Student: The target is TRAF-interacting protein with FHA domain-containing protein A: MTSFEDADTEETVTCLQMTVYHPGQLQCGIFQSISFNREKLPSSEVVKFGRNSNICHYTFQDKQVSRVQFSLQLFKKFNSSVLSFEIKNMSKKTNLIVDSRELGYLNKMDLPYRCMVRFGEYQFLMEKEDGESLEFFETQFILSPRSLLQENNWPPHRPIPEYGTYSLCSSQSSSPTEMDENES

The starting binder is a 68-residue minibinder: NEESAEERRRRRRLRRILMYMRQFLVLIEMYEEAERQGRGVSDEILLTYMYKVLAQIEEDEAEEAAEQ

Predicted complex (target, then binder):
């Protein structure tokens, strides 16, 4: 995107869509404070997520959530015409998991365009759509009806045993699960 | 060929309407998922989510009217 798109008199803003899931979302009011409206924020703001409504921009009514759980801060990378997000774990109690990376207290990373952010039982699928403005961005929450993880245990389902033995193996054999396709 | 500003605005509005429809469908699916799992549903919380979608629609419509 280049600045000449401003000639259309409509300036788009970067949007961060956050699809959220928690297993208690219909039984408890943990998302009651979250608005579904698109919210426009200045890019200079550090956006905090947590339990403390005096400090955090987005709050979750859940005592298992730290007072400040994590934050997002915008920046512009060298040679980029669009805003990027930096995510930072602000919790001493829980690690923040971004896809396969685990972030301890105060650790941070650039947020990919599409990634899964998790802590405790919370799941946020974060999806960024680039915009022309460097001064503002937007956020939007969307509920997911089910877990966003495609988690299946990797049972070895193939076992023999009686189990397999410590190592044995043979190529046998037996019935694996489809998701655990050992070839031995 | 470059799309006119009016056509772009109309397309954005249509996308918003489709998004609202999807959000209501999600609420129905959440209810159905909870029933499939044999879990209870707080009707008060489900209504809260419904009212949030309605508030979103109202705010977006007011914002659009102010832009015209």
């Amino acid at each position: 995107m280049t600045s000449f798109e401003d000639a259309d008199t409509e300036e788009t803003v970067t949007c961060l869509q956050m699809t959220v899931y928690h297993p208690g979302q219909l039984q408890c009011g943990i998302f009651q404070s979250i608005s579904f409206n698109r919210e426009k924020l200045p890019s200079s703001e550090v956006v905090k997520f947590g339990r403390n409504s005096n400090i955090c921009h987005y709050t979750f009514q859940d005592k298992q959530v730290s007072r400040v759980q994590f934050s997002l801060q915008l920046f512009k990378k060298f040679n980029s015409s669009v805003l990027s997000f930096e995510i930072k774990n602000m919790s001493k109690k829980t690690n923040l998991i971004v896809d396969s990376r685990e972030l301890g207290y105060l650790n941070k990373m650039d947020l990919p365009y599409r990634c899964m952010v998790r802590f405790g039982e919370y799941q946020f699928l974060m999806e960024k759509e680039d915009g022309e403005s460097l001064e503002f961005f937007e956020t939007q929450f969307i509920l997911s009806p089910r877990s966003l993880l495609q988690e299946n245990n990797w049972p070895p389902h193939r076992p023999i045993p009686e189990y397999g033995t410590y190592s044995l193996c043979s190529s046998q054999s037996s019935s694996p699960t489809e998701m655990d396709e050992n070839e031995s | 060929n470059e799309e006119s500003a009016e056509e772009r605005r109309r397309r954005r509005r249509l996308r918003r309407i489709l998004m609202y429809m999807r959000q209501f469908l999600v609420l129905i699916e959440m209810y159905e998922e909870a029933e499939r799992q044999g879990r209870g549903v707080s009707d008060e919380i489900l209504l809260t989510y419904m009212y949030k979608v309605l508030a979103q629609i109202e705010e977006d419509e007011a914002e659009e009217a102010a832009e015209q």

Where do they meet?

Tutor: Two binder helices and their connecting loop lie against the target's P23 to N37 stretch and its L143 to R146 segment. Every structure and outcome here is computed, not measured in an assay.

Student: In the binder's loop, R39 hydrogen-bonds to target Q27 and the P23 backbone, while S42 pairs backbone to backbone with target L26. Is R39E/S42K predicted to bind more or less avidly than its parent, the starting design?

Tutor: Far less avidly. E39 keeps Q27 but loses P23, and K42 bonds to the Q27 backbone instead of L26. The loop's anchoring probably suffers, though either swap could be responsible.

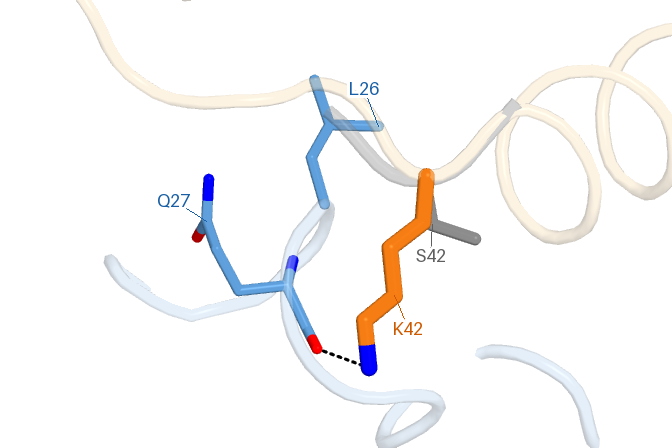
S42K beside target L26 and Q27, with the old side chain gray, the new one orange and target residues blue. Here and below, any dashes link polar atoms that lie close in one sampled model; some don't hold up in repeat predictions, and the text doesn't count them.

Student: Binder A34, in the first helix, grazes target L26 and Q27; D60, in the second, has no steady contact. True or false: A34Y/D60F is expected to outperform the parent.

Tutor: True, and it becomes the parent. Y34 rests against L26 and Q27 and hydrogen-bonds to the backbone of P23, Q25 and L26, while F60 makes no lasting contact. Tyrosine's reach is the likelier explanation, but the swaps aren't separated.

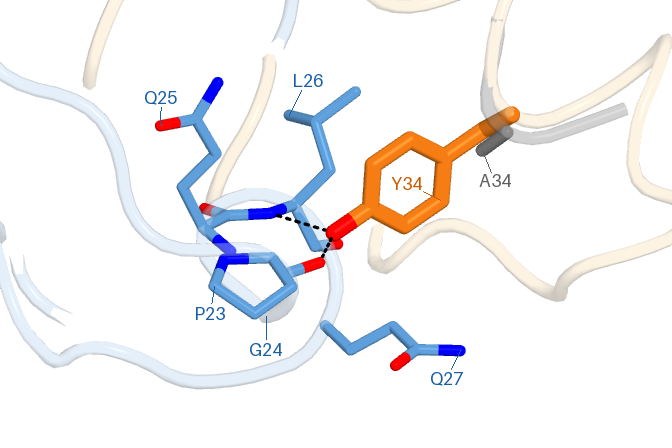
A34Y with target residues P23 through Q27.

Student: Binder E33, in the first helix, now only brushes target P145, and R39 holds P23 and Q27. Is E33M/R39H a predicted improvement or regression?

Tutor: A large regression. M33 reaches target L26, but H39 loses its hold, the binder shifts, and Y34 gives up its bonds to Q25 and L26. Losing arginine's bonds may contribute, though this pair can't establish that.

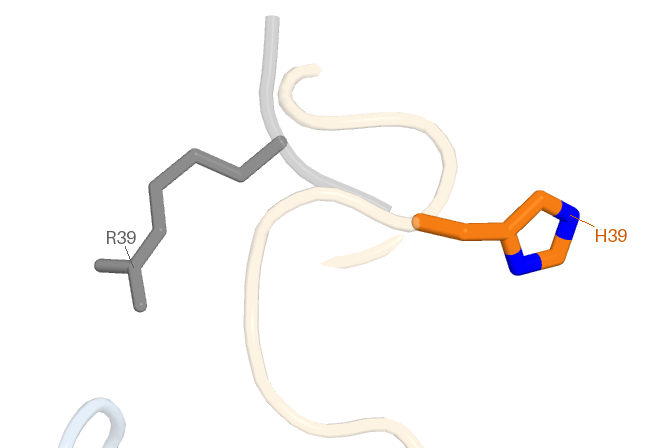
R39H, with no target residue near enough to draw.

Student: The binder's loop residue V41 leans on target L26. What's the computed verdict on V41K: help, hindrance or neither?

Tutor: A major hindrance. K41 merely skims target Q27, and the binder moves, forming distant salt bridges while Y34 loses P23. A charged side chain is presumably a poor partner for that leucine.

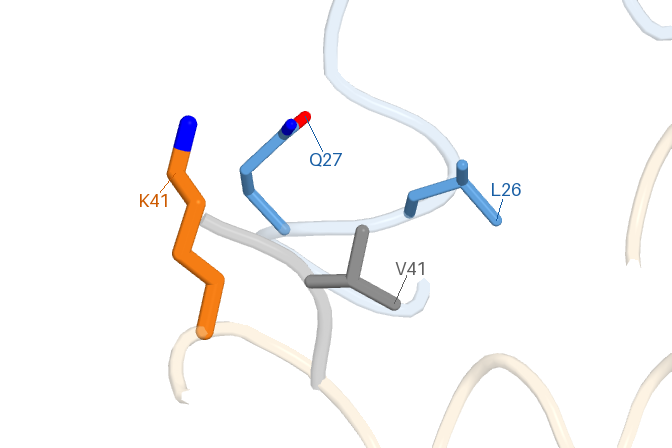
V41K near target L26 and Q27.

Student: Binder I45, in the second helix, covers target L26 through G29. Would I45V be predicted to bind better or worse?

Tutor: Worse. V45 retains only L26 and C28. Valine is one carbon shorter and probably fills this surface less completely.

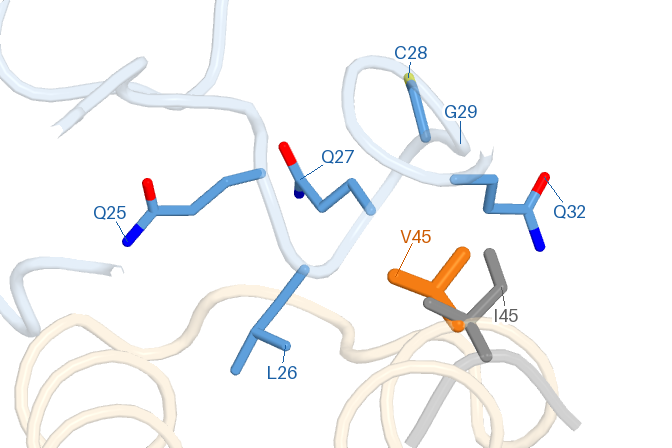
I45V with target Q25 through G29, and Q32.

Student: Binder M30, in the first helix, nestles against target Q25, L26 and P145. Should we expect M30F to bind more or less avidly?

Tutor: Far less avidly. The mutant has no reliably predicted placement, so its contacts are unknown. A rigid ring may not fit where flexible methionine does.

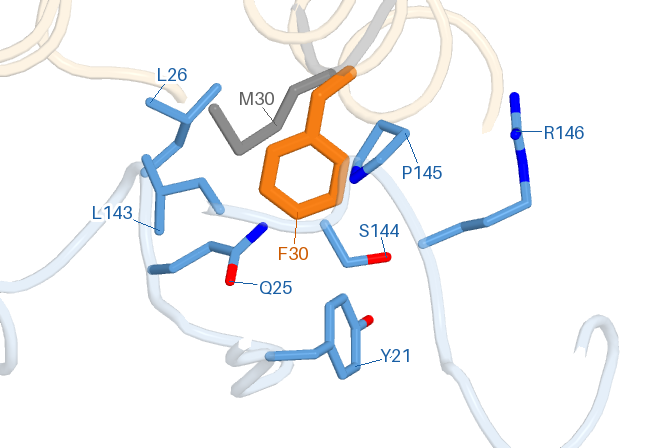
M30F laid onto the parent's pose, among target residues including Q25, L26 and P145.

Student: Binder Y31, in the first helix, hardly meets target L26; E59, in the second, touches and hydrogen-bonds to target N37. True or false: Y31F/E59R should outperform the parent in the predictions.

Tutor: False, it underperforms. F31 stays marginal, while R59 still touches N37 but bonds to the target's R38 backbone instead. Losing the N37 bond could matter, though Y31F may share the blame.

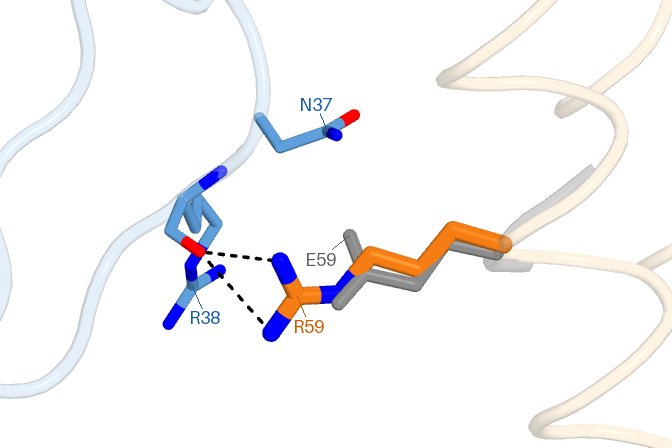
E59R beside target N37 and R38.

Student: Binder A55, in the second helix, just grazes target N37. Is A55L modelled as an improvement or a regression?

Tutor: A regression. L55 makes the same faint contact, so the extra bulk gains nothing visible. The contacts don't explain the decline.

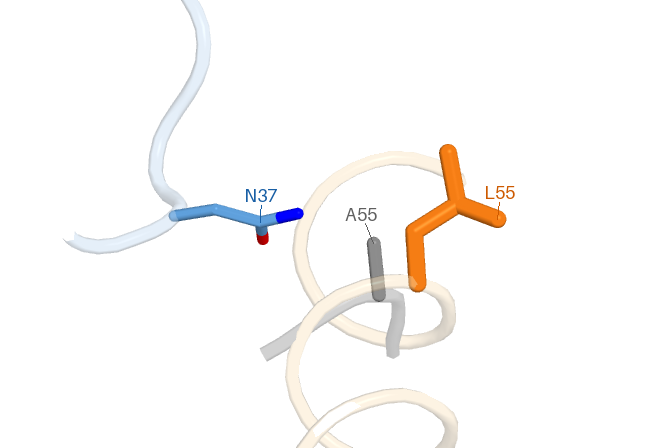
A55L near target N37.

Student: On that helix, V53 sits against target F36. What's the predicted verdict on V53M?

Tutor: Neither help nor hindrance, so the parent stays. M53 still meets F36, and the binder shifts, with V26 gaining target L143 and I45 losing G29. Either nonpolar side chain seems to suit that ring.

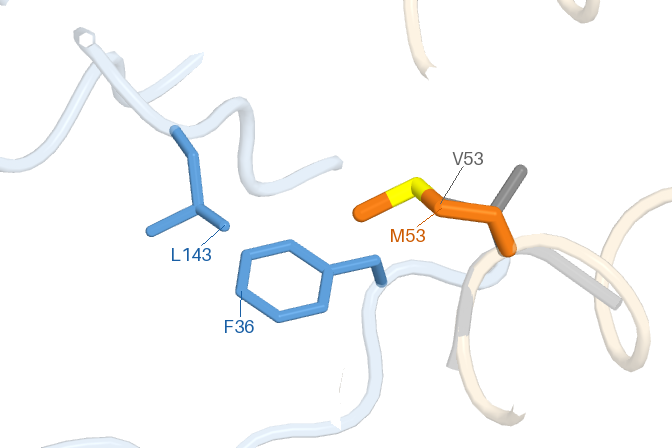
V53M with target F36 and L143.

Student: Binder Y34 bonds to the target backbone and lies on L26 and Q27; L46, in the second helix, also touches L26. Is Y34F/L46S expected to bind better or worse?

Tutor: Far worse. F34 keeps the packing but, lacking a hydroxyl, loses the hydrogen bonds. S46 scarcely reaches L26, and the binder shifts. Both losses plausibly hurt, in unknown proportions.

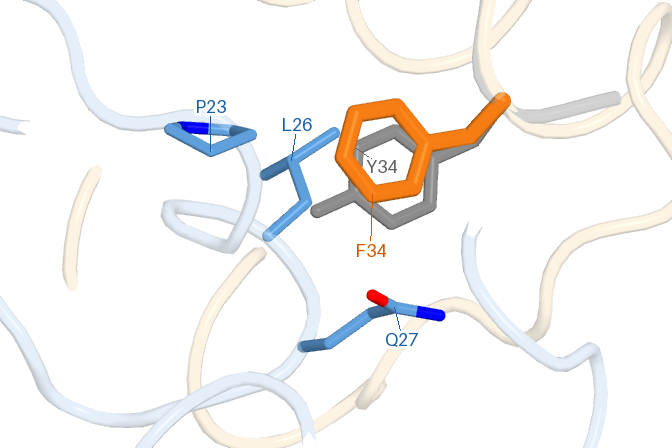
Y34F with target P23, L26 and Q27.

Student: Back to binder E59 and its bond to target N37. Is E59N predicted to bind more or less avidly?

Tutor: Less avidly. The shorter N59 hardly reaches N37. Arginine also lost that bond, which suggests glutamate has the right length and hydrogen-bond acceptor for it.

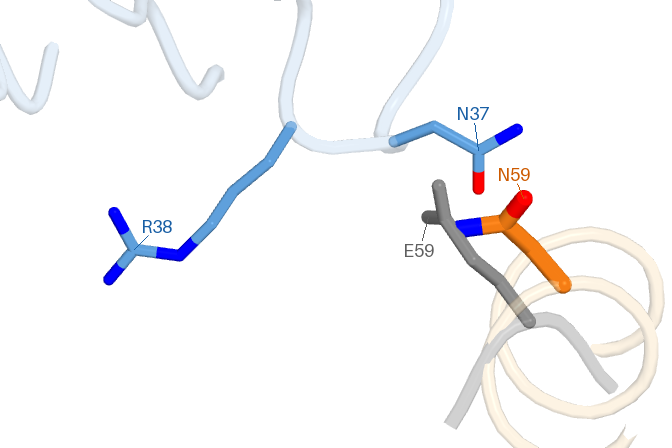
E59N beside target N37 and R38.

Student: Now R39H alone, replacing the binder arginine that links target P23 and Q27. True or false: it is predicted to outperform the parent.

Tutor: False, it falls far short. H39 only brushes Q27, and binder L46 loses target L26. So this swap is damaging even without E33M. Neither histidine nor glutamate bonds to the P23 backbone, which probably calls for arginine's long, hydrogen-donating side chain.

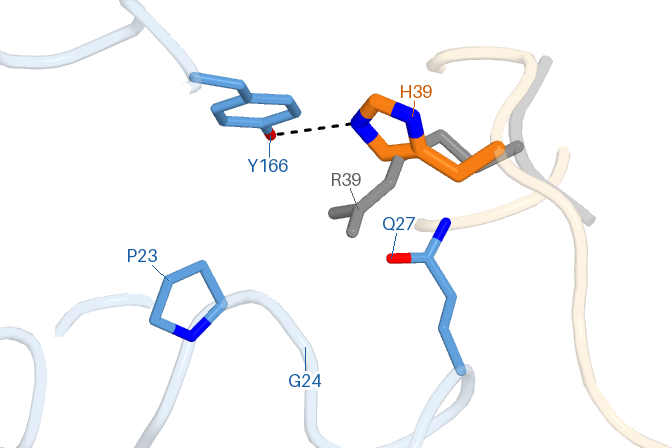
R39H with target P23, G24, Q27 and Y166.

Student: Binder S42 has that backbone bond to target L26. Is S42W a computed improvement or regression?

Tutor: A large regression. W42 finds no stable contact, and the binder moves, with M30 leaving target Q25 and P145. The lysine mutant lost the L26 bond too, so a small side chain may be what lets the backbones approach.

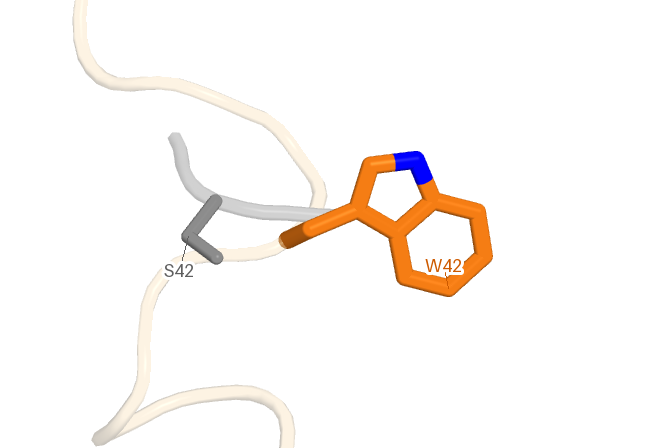
S42W, with no target residue near enough to draw.

Student: What's the modelled verdict on M30N, replacing the binder methionine against target Q25, L26 and P145?

Tutor: A major hindrance. N30 still touches L26 and P145 and adds hydrogen bonds to Q25 and the P145 backbone, while binder L46 loses L26. Those bonds probably don't repay burying a polar group. Together with M30F, this suggests a need for something both nonpolar and flexible.

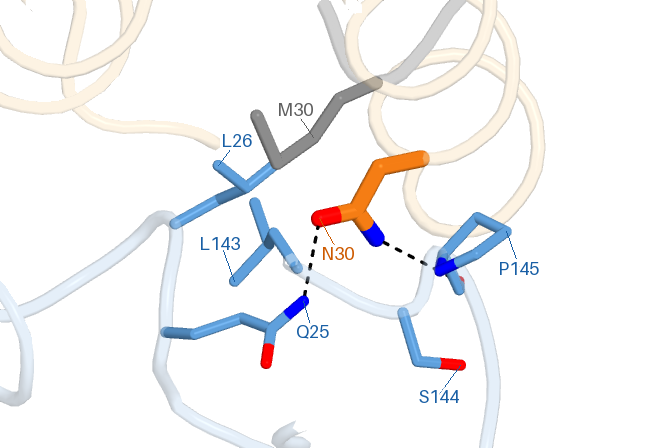
M30N among target Q25, L26 and L143 through P145.

Student: Binder I45 covers target L26 through G29. Further along its helix, K52 touches target Q32 and F36 and bonds to the Q32 and I34 backbone. Would I45V/K52G be predicted to bind better or worse?

Tutor: Worse. V45 again loses Q27, though it keeps G29 here; G52 makes no steady contact, and the binder shifts. I45V was already unfavorable alone, so the cost of removing lysine is unclear.

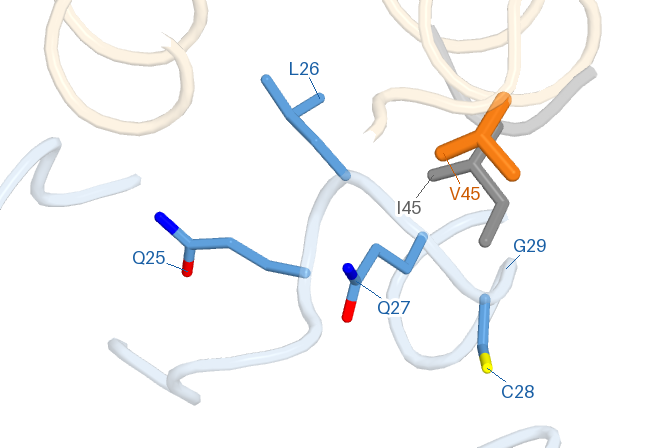
I45V with target Q25 through G29.

Student: In the binder's loop, G40 hydrogen-bonds through its backbone to target Q27. Is G40P expected to bind more or less avidly?

Tutor: More avidly, so it becomes the parent. Proline trades that bond for packing against Q27. Binder Y49 gains packing on target Q25, while Q56 loses its bond to the F36 backbone. The ring may both add contact and stiffen the loop in a useful shape.

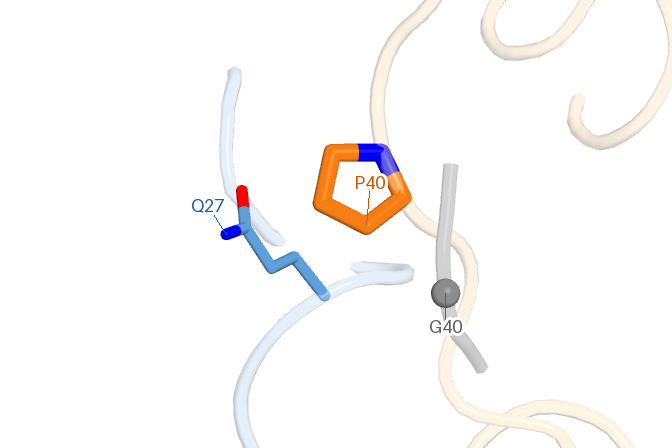
G40P beside target Q27.

Student: Which design comes out best overall?

Tutor: The one carrying A34Y/G40P/D60F. It is predicted to bind far better than the start, with a confidently modelled interface: NEESAEERRRRRRLRRILMYMRQFLVLIEMYEEYERQGRPVSDEILLTYMYKVLAQIEEFEAEEAAEQ

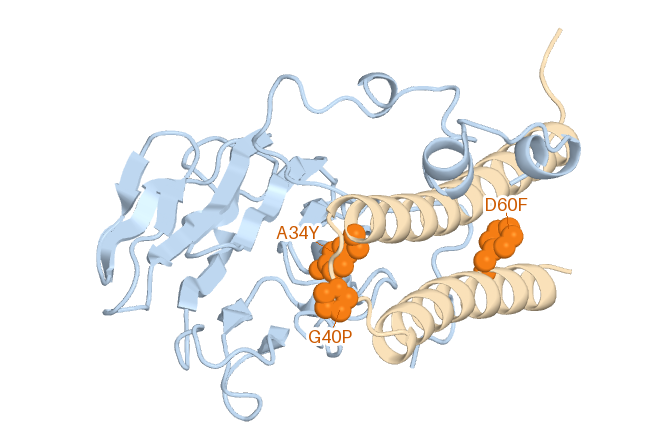
The final complex, with the target pale blue, the binder pale orange and side chains that differ from the start as orange spheres.

Student: What does this target want from a binder?

Tutor: The predictions favor nonpolar cover around target L26, with hydrogen bonds to the nearby backbone. On the binder, that means flexible methionine at 30, valine at 41 and isoleucine at 45. Tyrosine at 34 and leucine at 46 also appear valuable, though each changes only alongside another swap. The loop does best with arginine at 39, proline at 40 and small serine at 42. Further along, glutamate at 59 suits target N37, and either valine or methionine at 53 suits target F36.

Binder Y49 and K52 also bond to the target backbone, Q56 rests on F36 and N37, V26 lies on L143 and P145, and E29 forms a salt bridge with R146, but no mutant isolates their contributions.

The predictions argue against a ring or a short polar group at 30, lysine at 41, bulk at 42, leucine at 55, and shorter side chains at 39, 45 or 59. New hydrogen bonds or salt bridges don't seem to compensate for disturbing the fit around target L26.